# Variants of an antibody Fv against small ribosomal subunit protein uS15

The target was small ribosomal subunit protein uS15: MYLTSEKKEEIFSKHGKGKNDTGSAEGQIALFTHRIAHLSEHLKTNRKDYNTERSLVMLVGKRRSLLDYLMKKDIIRYRAIVKELGLRK

The starting Fv, numbered sequentially along each chain, was: VH: QVQLVQSGAEVKKPGASVKVSCKASGYTFTDYHINWVRQAPGQGLEWMGDILVFVSLKQYDKKFQGRVTMTRDTSISTAYMELSRLRSDDTAVYYCARELVGRPNETGFDVWGQGTTVTVSS VL: DIQMTQSPSFLSASVGDRVTITCRASQGINNRLAWYQQKPEKAPKRLIYAASTLQSGVPSRFSGSGSGTEFTLTISSLQPEDFATYYCQQDYDNTDTFGQGTKLEIK

Every structure and effect reported here was computationally predicted rather than measured.

## 1. Heavy L57F, R103E and P104K with light D96N

The first trial combined heavy L57F in CDR-H2, heavy R103E and P104K in CDR-H3, and light D96N in CDR-L3. The starting Fv could not be placed reliably on the target, so the original contacts were unknown. The variant was predicted to be an impaired binder, and the start remained the current lead. Its placement was also uncertain, leaving the loss unexplained.

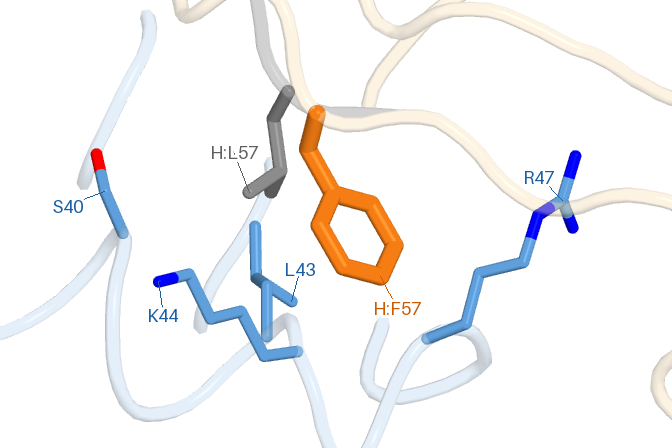
Heavy L57F with target Ser40, Leu43, Lys44 and Arg47, showing the old side chain in gray, the new one in orange and target residues in blue. In every panel, a dashed line is a polar contact in that particular model; the text follows the consensus of the predictions, so the two can differ.

## 2. Heavy D50S

Heavy D50S removed a negative charge from CDR-H2, at a position whose contacts were still undefined. The prediction was a gain, and the variant became the current lead. The Fv now adopted a defined pose, with heavy Ser50 hydrogen-bonded to target Arg47. A small neutral side chain may have eased crowding among the binder's acidic groups in this region.

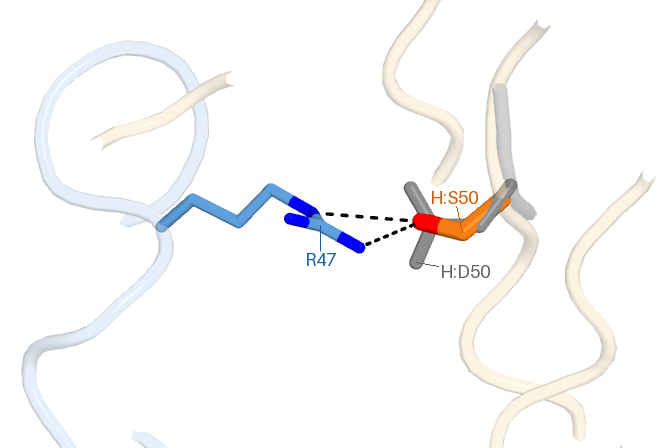
Heavy D50S beside target Arg47.

## 3. Light D93E and N94Q

Light D93E and N94Q lengthened two CDR-L3 side chains. Asp93 had only grazed target Arg47 and Lys48, whereas Asn94 had hydrogen-bonded to the backbone of target Thr45 and Arg47 and rested against Arg47. Predicted affinity was maintained, and the lead was kept. Light Glu93 stayed peripheral, while Gln94 bonded to the backbone of target Lys44 and Arg47, apparently exchanging one interaction for a comparable one.

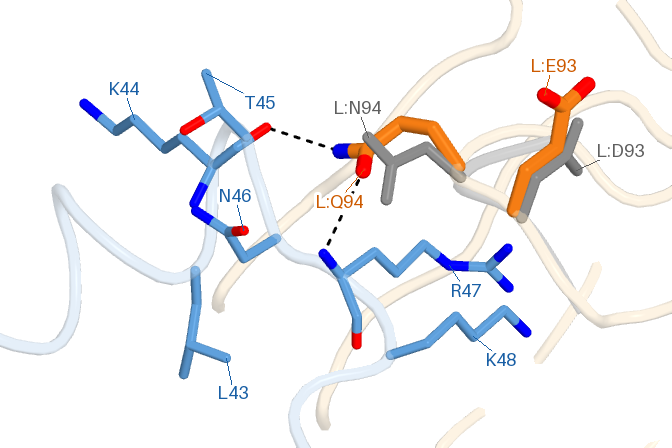
Light N94Q and D93E with the target segment from Leu43 to Lys48.

## 4. Heavy E99Q

Heavy E99Q neutralized a CDR-H3 glutamate that had formed salt bridges with target Arg47 and Lys48. Its computed affinity came out even with the current lead, and it was not adopted. Gln99 made no persistent target contact, suggesting that the bridges had brought little net benefit.

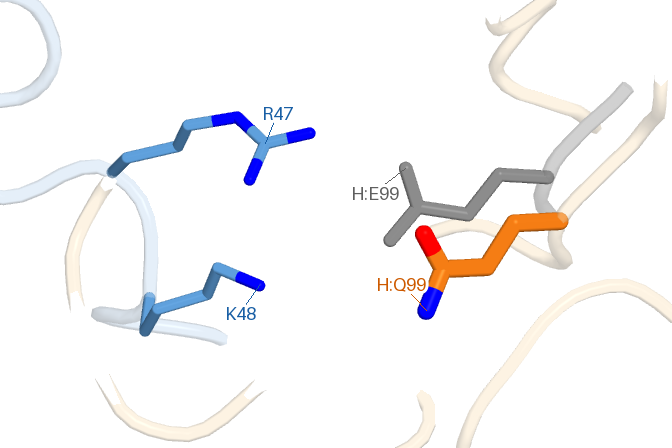
Heavy E99Q with target Arg47 and Lys48.

## 5. Heavy S50W

Heavy S50W put a bulky indole in place of the serine that bonded to target Arg47. Following this mutation, the modelled complex was less stable, so serine was retained. Trp50 lay against Arg47 without the hydrogen bond, and heavy Gln59 lost its packing on the same arginine. The site probably suited a compact polar group better.

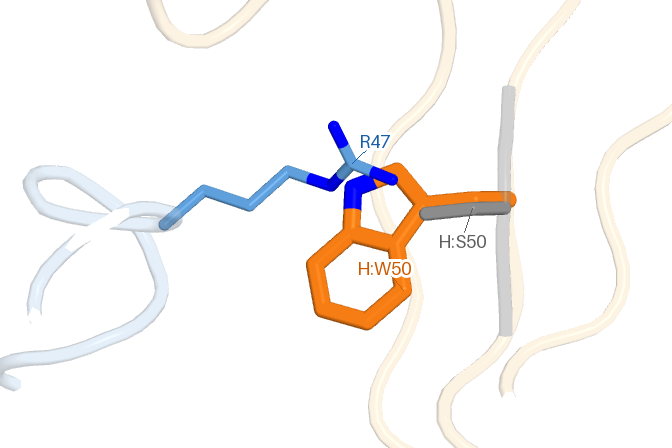
Heavy S50W beside target Arg47.

## 6. Heavy F54Q

Heavy F54Q replaced a CDR-H2 ring that had rested on Val57 and Val60 in a target helix. It was predicted to be neutral for binding and was not carried forward. Gln54 touched only Val60, which suggested that phenylalanine had gained little from its wider reach over this nonpolar patch.

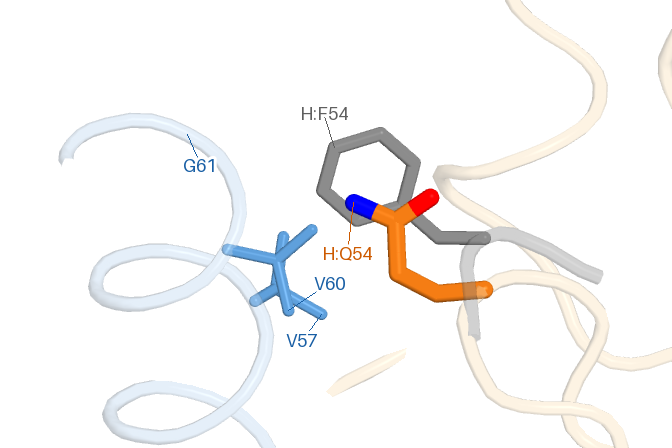
Heavy F54Q with target Val57, Val60 and Gly61.

## 7. Heavy F54R with light R32E, D91R and D93E

This trial joined heavy F54R to light R32E, D91R and D93E. Heavy Phe54 had covered the target valines, and light Arg32 in CDR-L1 had both packed against and hydrogen-bonded to target Tyr50. Light Asp91 had bonded through its backbone to target Lys48, with Asp93 at the margin.

The variant was predicted to be a severely impaired binder and was discarded. No reliable pose remained. A charge facing nonpolar surface and two charge reversals were all plausible causes, but their effects could not be separated.

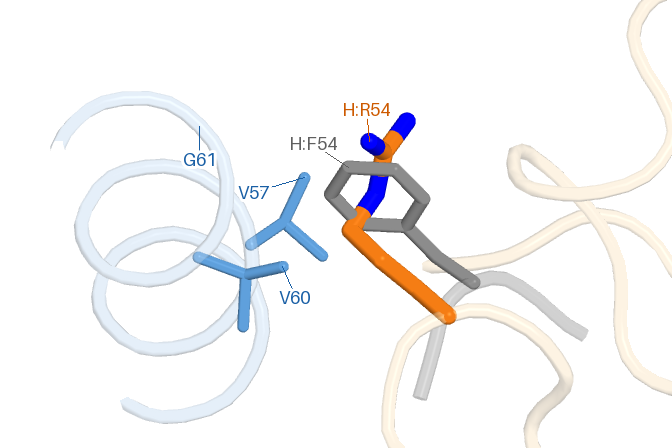
Heavy F54R with target Val57, Val60 and Gly61.

## 8. Light Y92K and D93S

Light Y92K and D93S altered the edge of the interface, where Tyr92 had brushed target Lys48 and Asp93 had brushed Arg47 and Lys48. The pair gave a predicted gain and entered the current lead. Both new residues remained just as marginal, so direct contacts did not explain the result. A change in the charge or conformation of CDR-L3 may have contributed.

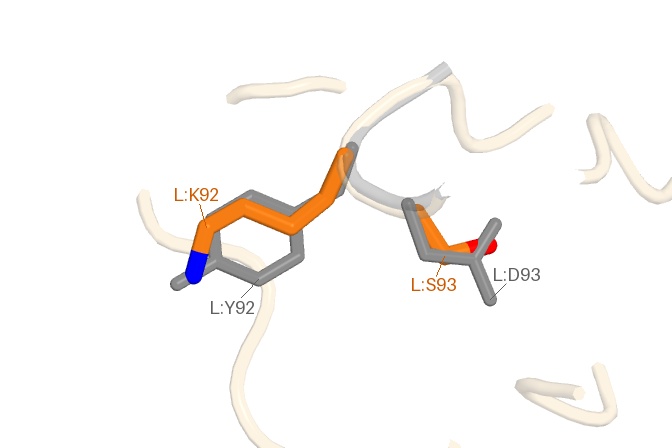
Light D93S and Y92K, with no target residue near enough to be drawn.

## 9. Heavy F54L

Heavy F54L substituted a smaller aliphatic side chain for the phenylalanine, which in this lead contacted target Val57, Val60 and Gly61. Predicted affinity improved, and the variant became the current lead. Leu54 held both valines, although the Gly61 contact lapsed and heavy Val55 no longer met target Val60. Fit to the helix probably mattered more than the extent of contact.

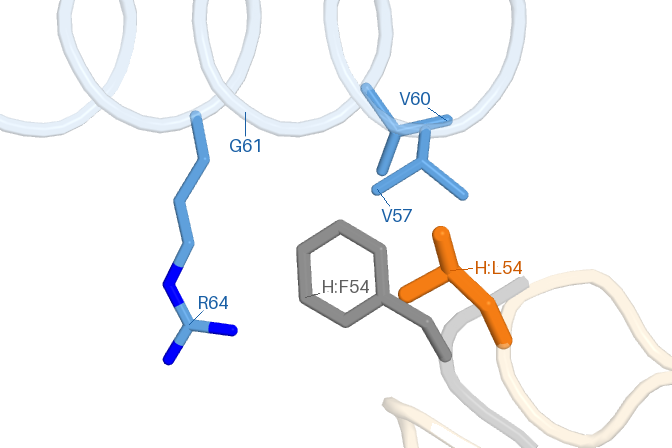
Heavy F54L with target Val57, Val60, Gly61 and Arg64.

## 10. Heavy L54Q

Heavy L54Q exchanged the leucine spanning target Val57 and Val60 for a polar amide. Its computed affinity came out behind that of the current lead, which kept leucine. Gln54 again reached only Val60. Glutamine had thus matched phenylalanine but trailed leucine, implying that the patch rewarded a nonpolar side chain only when its shape was suitable.

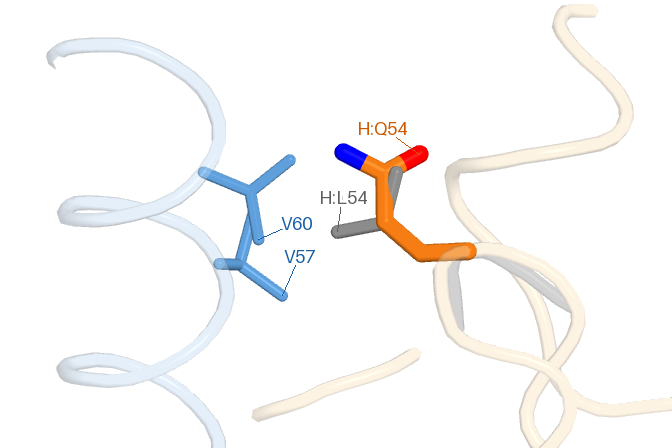
Heavy L54Q with target Val57 and Val60.

## 11. Heavy S50D, K58P, E99K and R103N

Heavy S50D, K58P, E99K and R103N were introduced together. Ser50 had hydrogen-bonded to target Arg47, and Glu99 had formed a salt bridge with it. Lys58 had lacked a lasting contact, and Arg103 had skimmed target Tyr50. The resulting complex was predicted to be more stable, and all four mutations passed into the current lead.

Heavy Asp50 now supplied the salt bridge to Arg47, while Pro58 and Asn103 lightly touched target Arg47 and Tyr50, respectively. New backbone hydrogen bonds ran from heavy Leu57 to target Arg47 and from light Ser93 to target Lys48. Against this, heavy Lys99 sat near the like charge of Lys48, heavy Trp47 left Arg47, and heavy Gln59 lost its bonds to the backbone of target Leu43 and Lys44.

Removing Asp50 had helped in trial 2, when Glu99 was present. The site may therefore have preferred one acid at these two positions to both, although no mutation was isolated here.

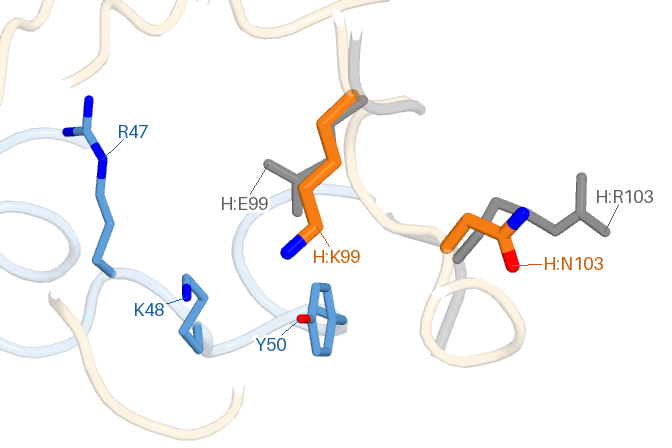
Heavy E99K and R103N with target Arg47, Lys48 and Tyr50.

## 12. Light N94Y

Light N94Y placed an aromatic ring where asparagine had bonded to the backbone of target Thr45 and Arg47. It was predicted to be detrimental to binding and was set aside. Tyr94 kept the Thr45 bond and lay along target Asn46, Arg47 and Lys48, but the Arg47 bond disappeared, as did that between light Ser93 and Lys48. Extra packing apparently could not replace hydrogen bonding to this loop.

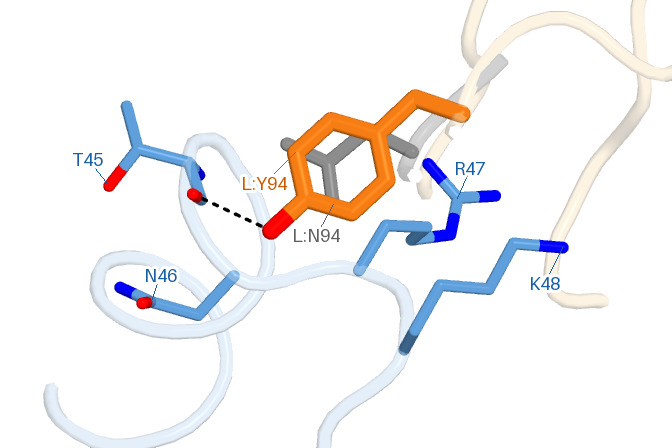
Light N94Y with target Thr45, Asn46, Arg47 and Lys48.

## 13. Heavy V55L with light K92A

Heavy V55L enlarged a residue resting on target Leu56, and light K92A shortened one at the fringe of target Lys48. The variant was predicted to be a poorer binder, leaving the lead unchanged. Both positions kept their contacts, which offered no explanation for the loss.

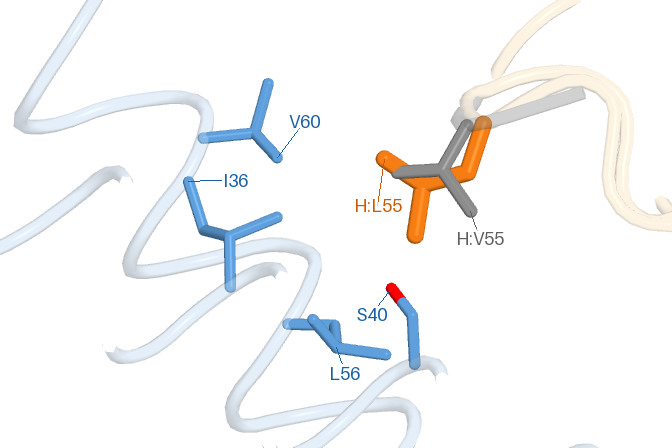
Heavy V55L with target Ile36, Ser40, Leu56 and Val60.

## 14. Light R32Y and D91Y

Light R32Y and D91Y replaced the arginine that engaged target Tyr50 and the aspartate whose backbone bonded to target Lys48. The prediction was a large loss, and neither was kept. Light Tyr91 preserved the backbone bond, but Tyr32 had no stable target contact, and heavy Gly102 lost its bond to target Arg54. Releasing Tyr50 was a likely cause, though added bulk or lost charge at light position 91 could also have mattered.

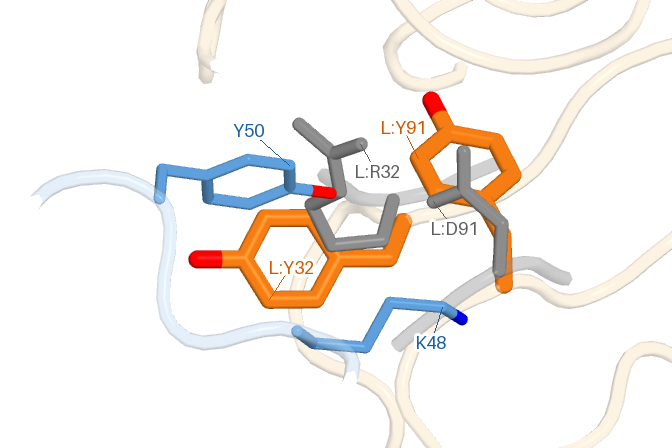
Light D91Y and R32Y with target Lys48 and Tyr50.

## 15. Heavy K99G and V101T

Heavy K99G removed the lysine near target Lys48, while heavy V101T made polar a residue lying against target Glu53 and Val57. Computed affinity worsened, and the lead stood. Heavy Gly99 made no consistent contact, and Thr101 kept Glu53 but lost Val57. Reduced nonpolar packing or a more flexible CDR-H3 may have outweighed any relief of repulsion.

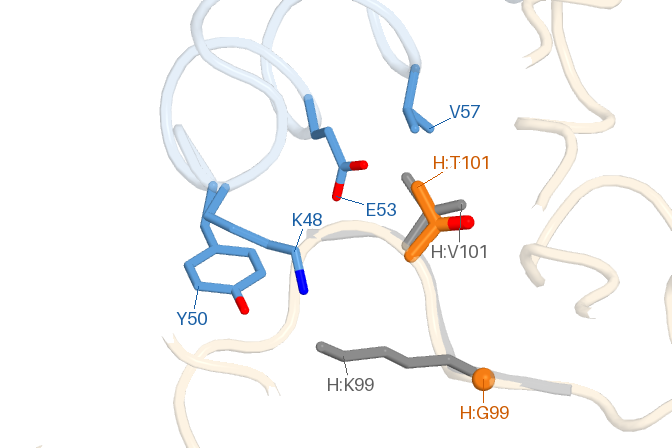
Heavy V101T and K99G with target Lys48, Tyr50, Glu53 and Val57.

## 16. Heavy I51L

Heavy I51L shifted the branch point of a CDR-H2 residue that scarcely reached target Arg47. Predicted affinity came out level with the current lead, which was retained. Leu51 was equally peripheral, consistent with a minor role at the interface.

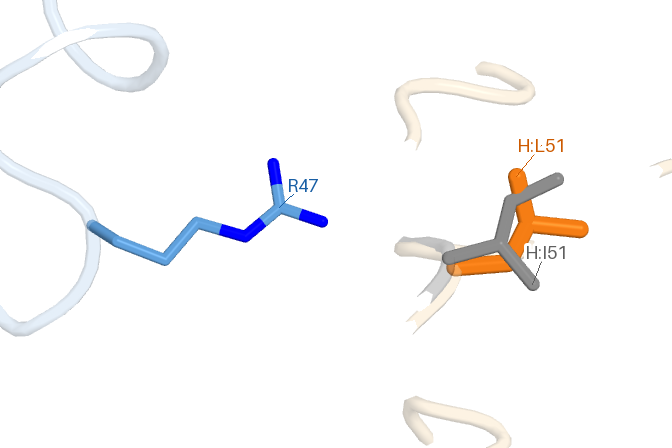
Heavy I51L beside target Arg47.

## The best design and what the predictions favored

The lead from trial 11 was the best overall and was predicted to bind far better than the start. It carried heavy F54L, K58P, E99K and R103N and light Y92K and D93S, with heavy position 50 back at aspartate.

Its sequence was: VH: QVQLVQSGAEVKKPGASVKVSCKASGYTFTDYHINWVRQAPGQGLEWMGDILVLVSLPQYDKKFQGRVTMTRDTSISTAYMELSRLRSDDTAVYYCARKLVGNPNETGFDVWGQGTTVTVSS VL: DIQMTQSPSFLSASVGDRVTITCRASQGINNRLAWYQQKPEKAPKRLIYAASTLQSGVPSRFSGSGSGTEFTLTISSLQPEDFATYYCQQDKSNTDTFGQGTKLEIK

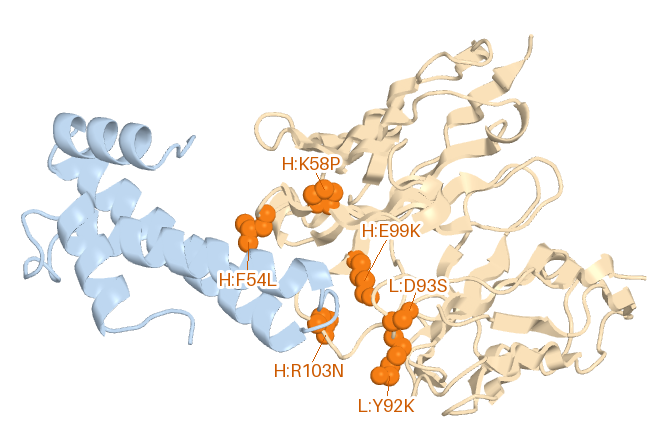
The final complex, with the target in pale blue, the binder in pale orange and side chains that differ from the start as orange spheres.

At the target loop bearing Arg47 and Lys48, the predictions favored compact polar partners. Heavy Asp50 and light Asp96 formed the respective salt bridges, and light Asn94 bonded to the target backbone. The backbones of heavy Leu57 and light Asp91 and Ser93 added hydrogen bonds.

Along the target helices, the favored design used moderately sized aliphatic residues: heavy Leu54 on Val57 and Val60, heavy Val55 on Leu56, heavy Leu57 on Ser40, Leu43 and Lys44, and heavy Val101 on Glu53 and Val57. Heavy His33 and Gly102 hydrogen-bonded to target Glu53, while light Arg32 and heavy Pro104 held target Tyr50.

The predictions argued against large aromatics at heavy 50 or light 94, glutamine in place of heavy Leu54, and possibly acids at both heavy 50 and 99. They also favored preserving light Arg32 and Asp91, since both of the largest losses came from variants that replaced this pair.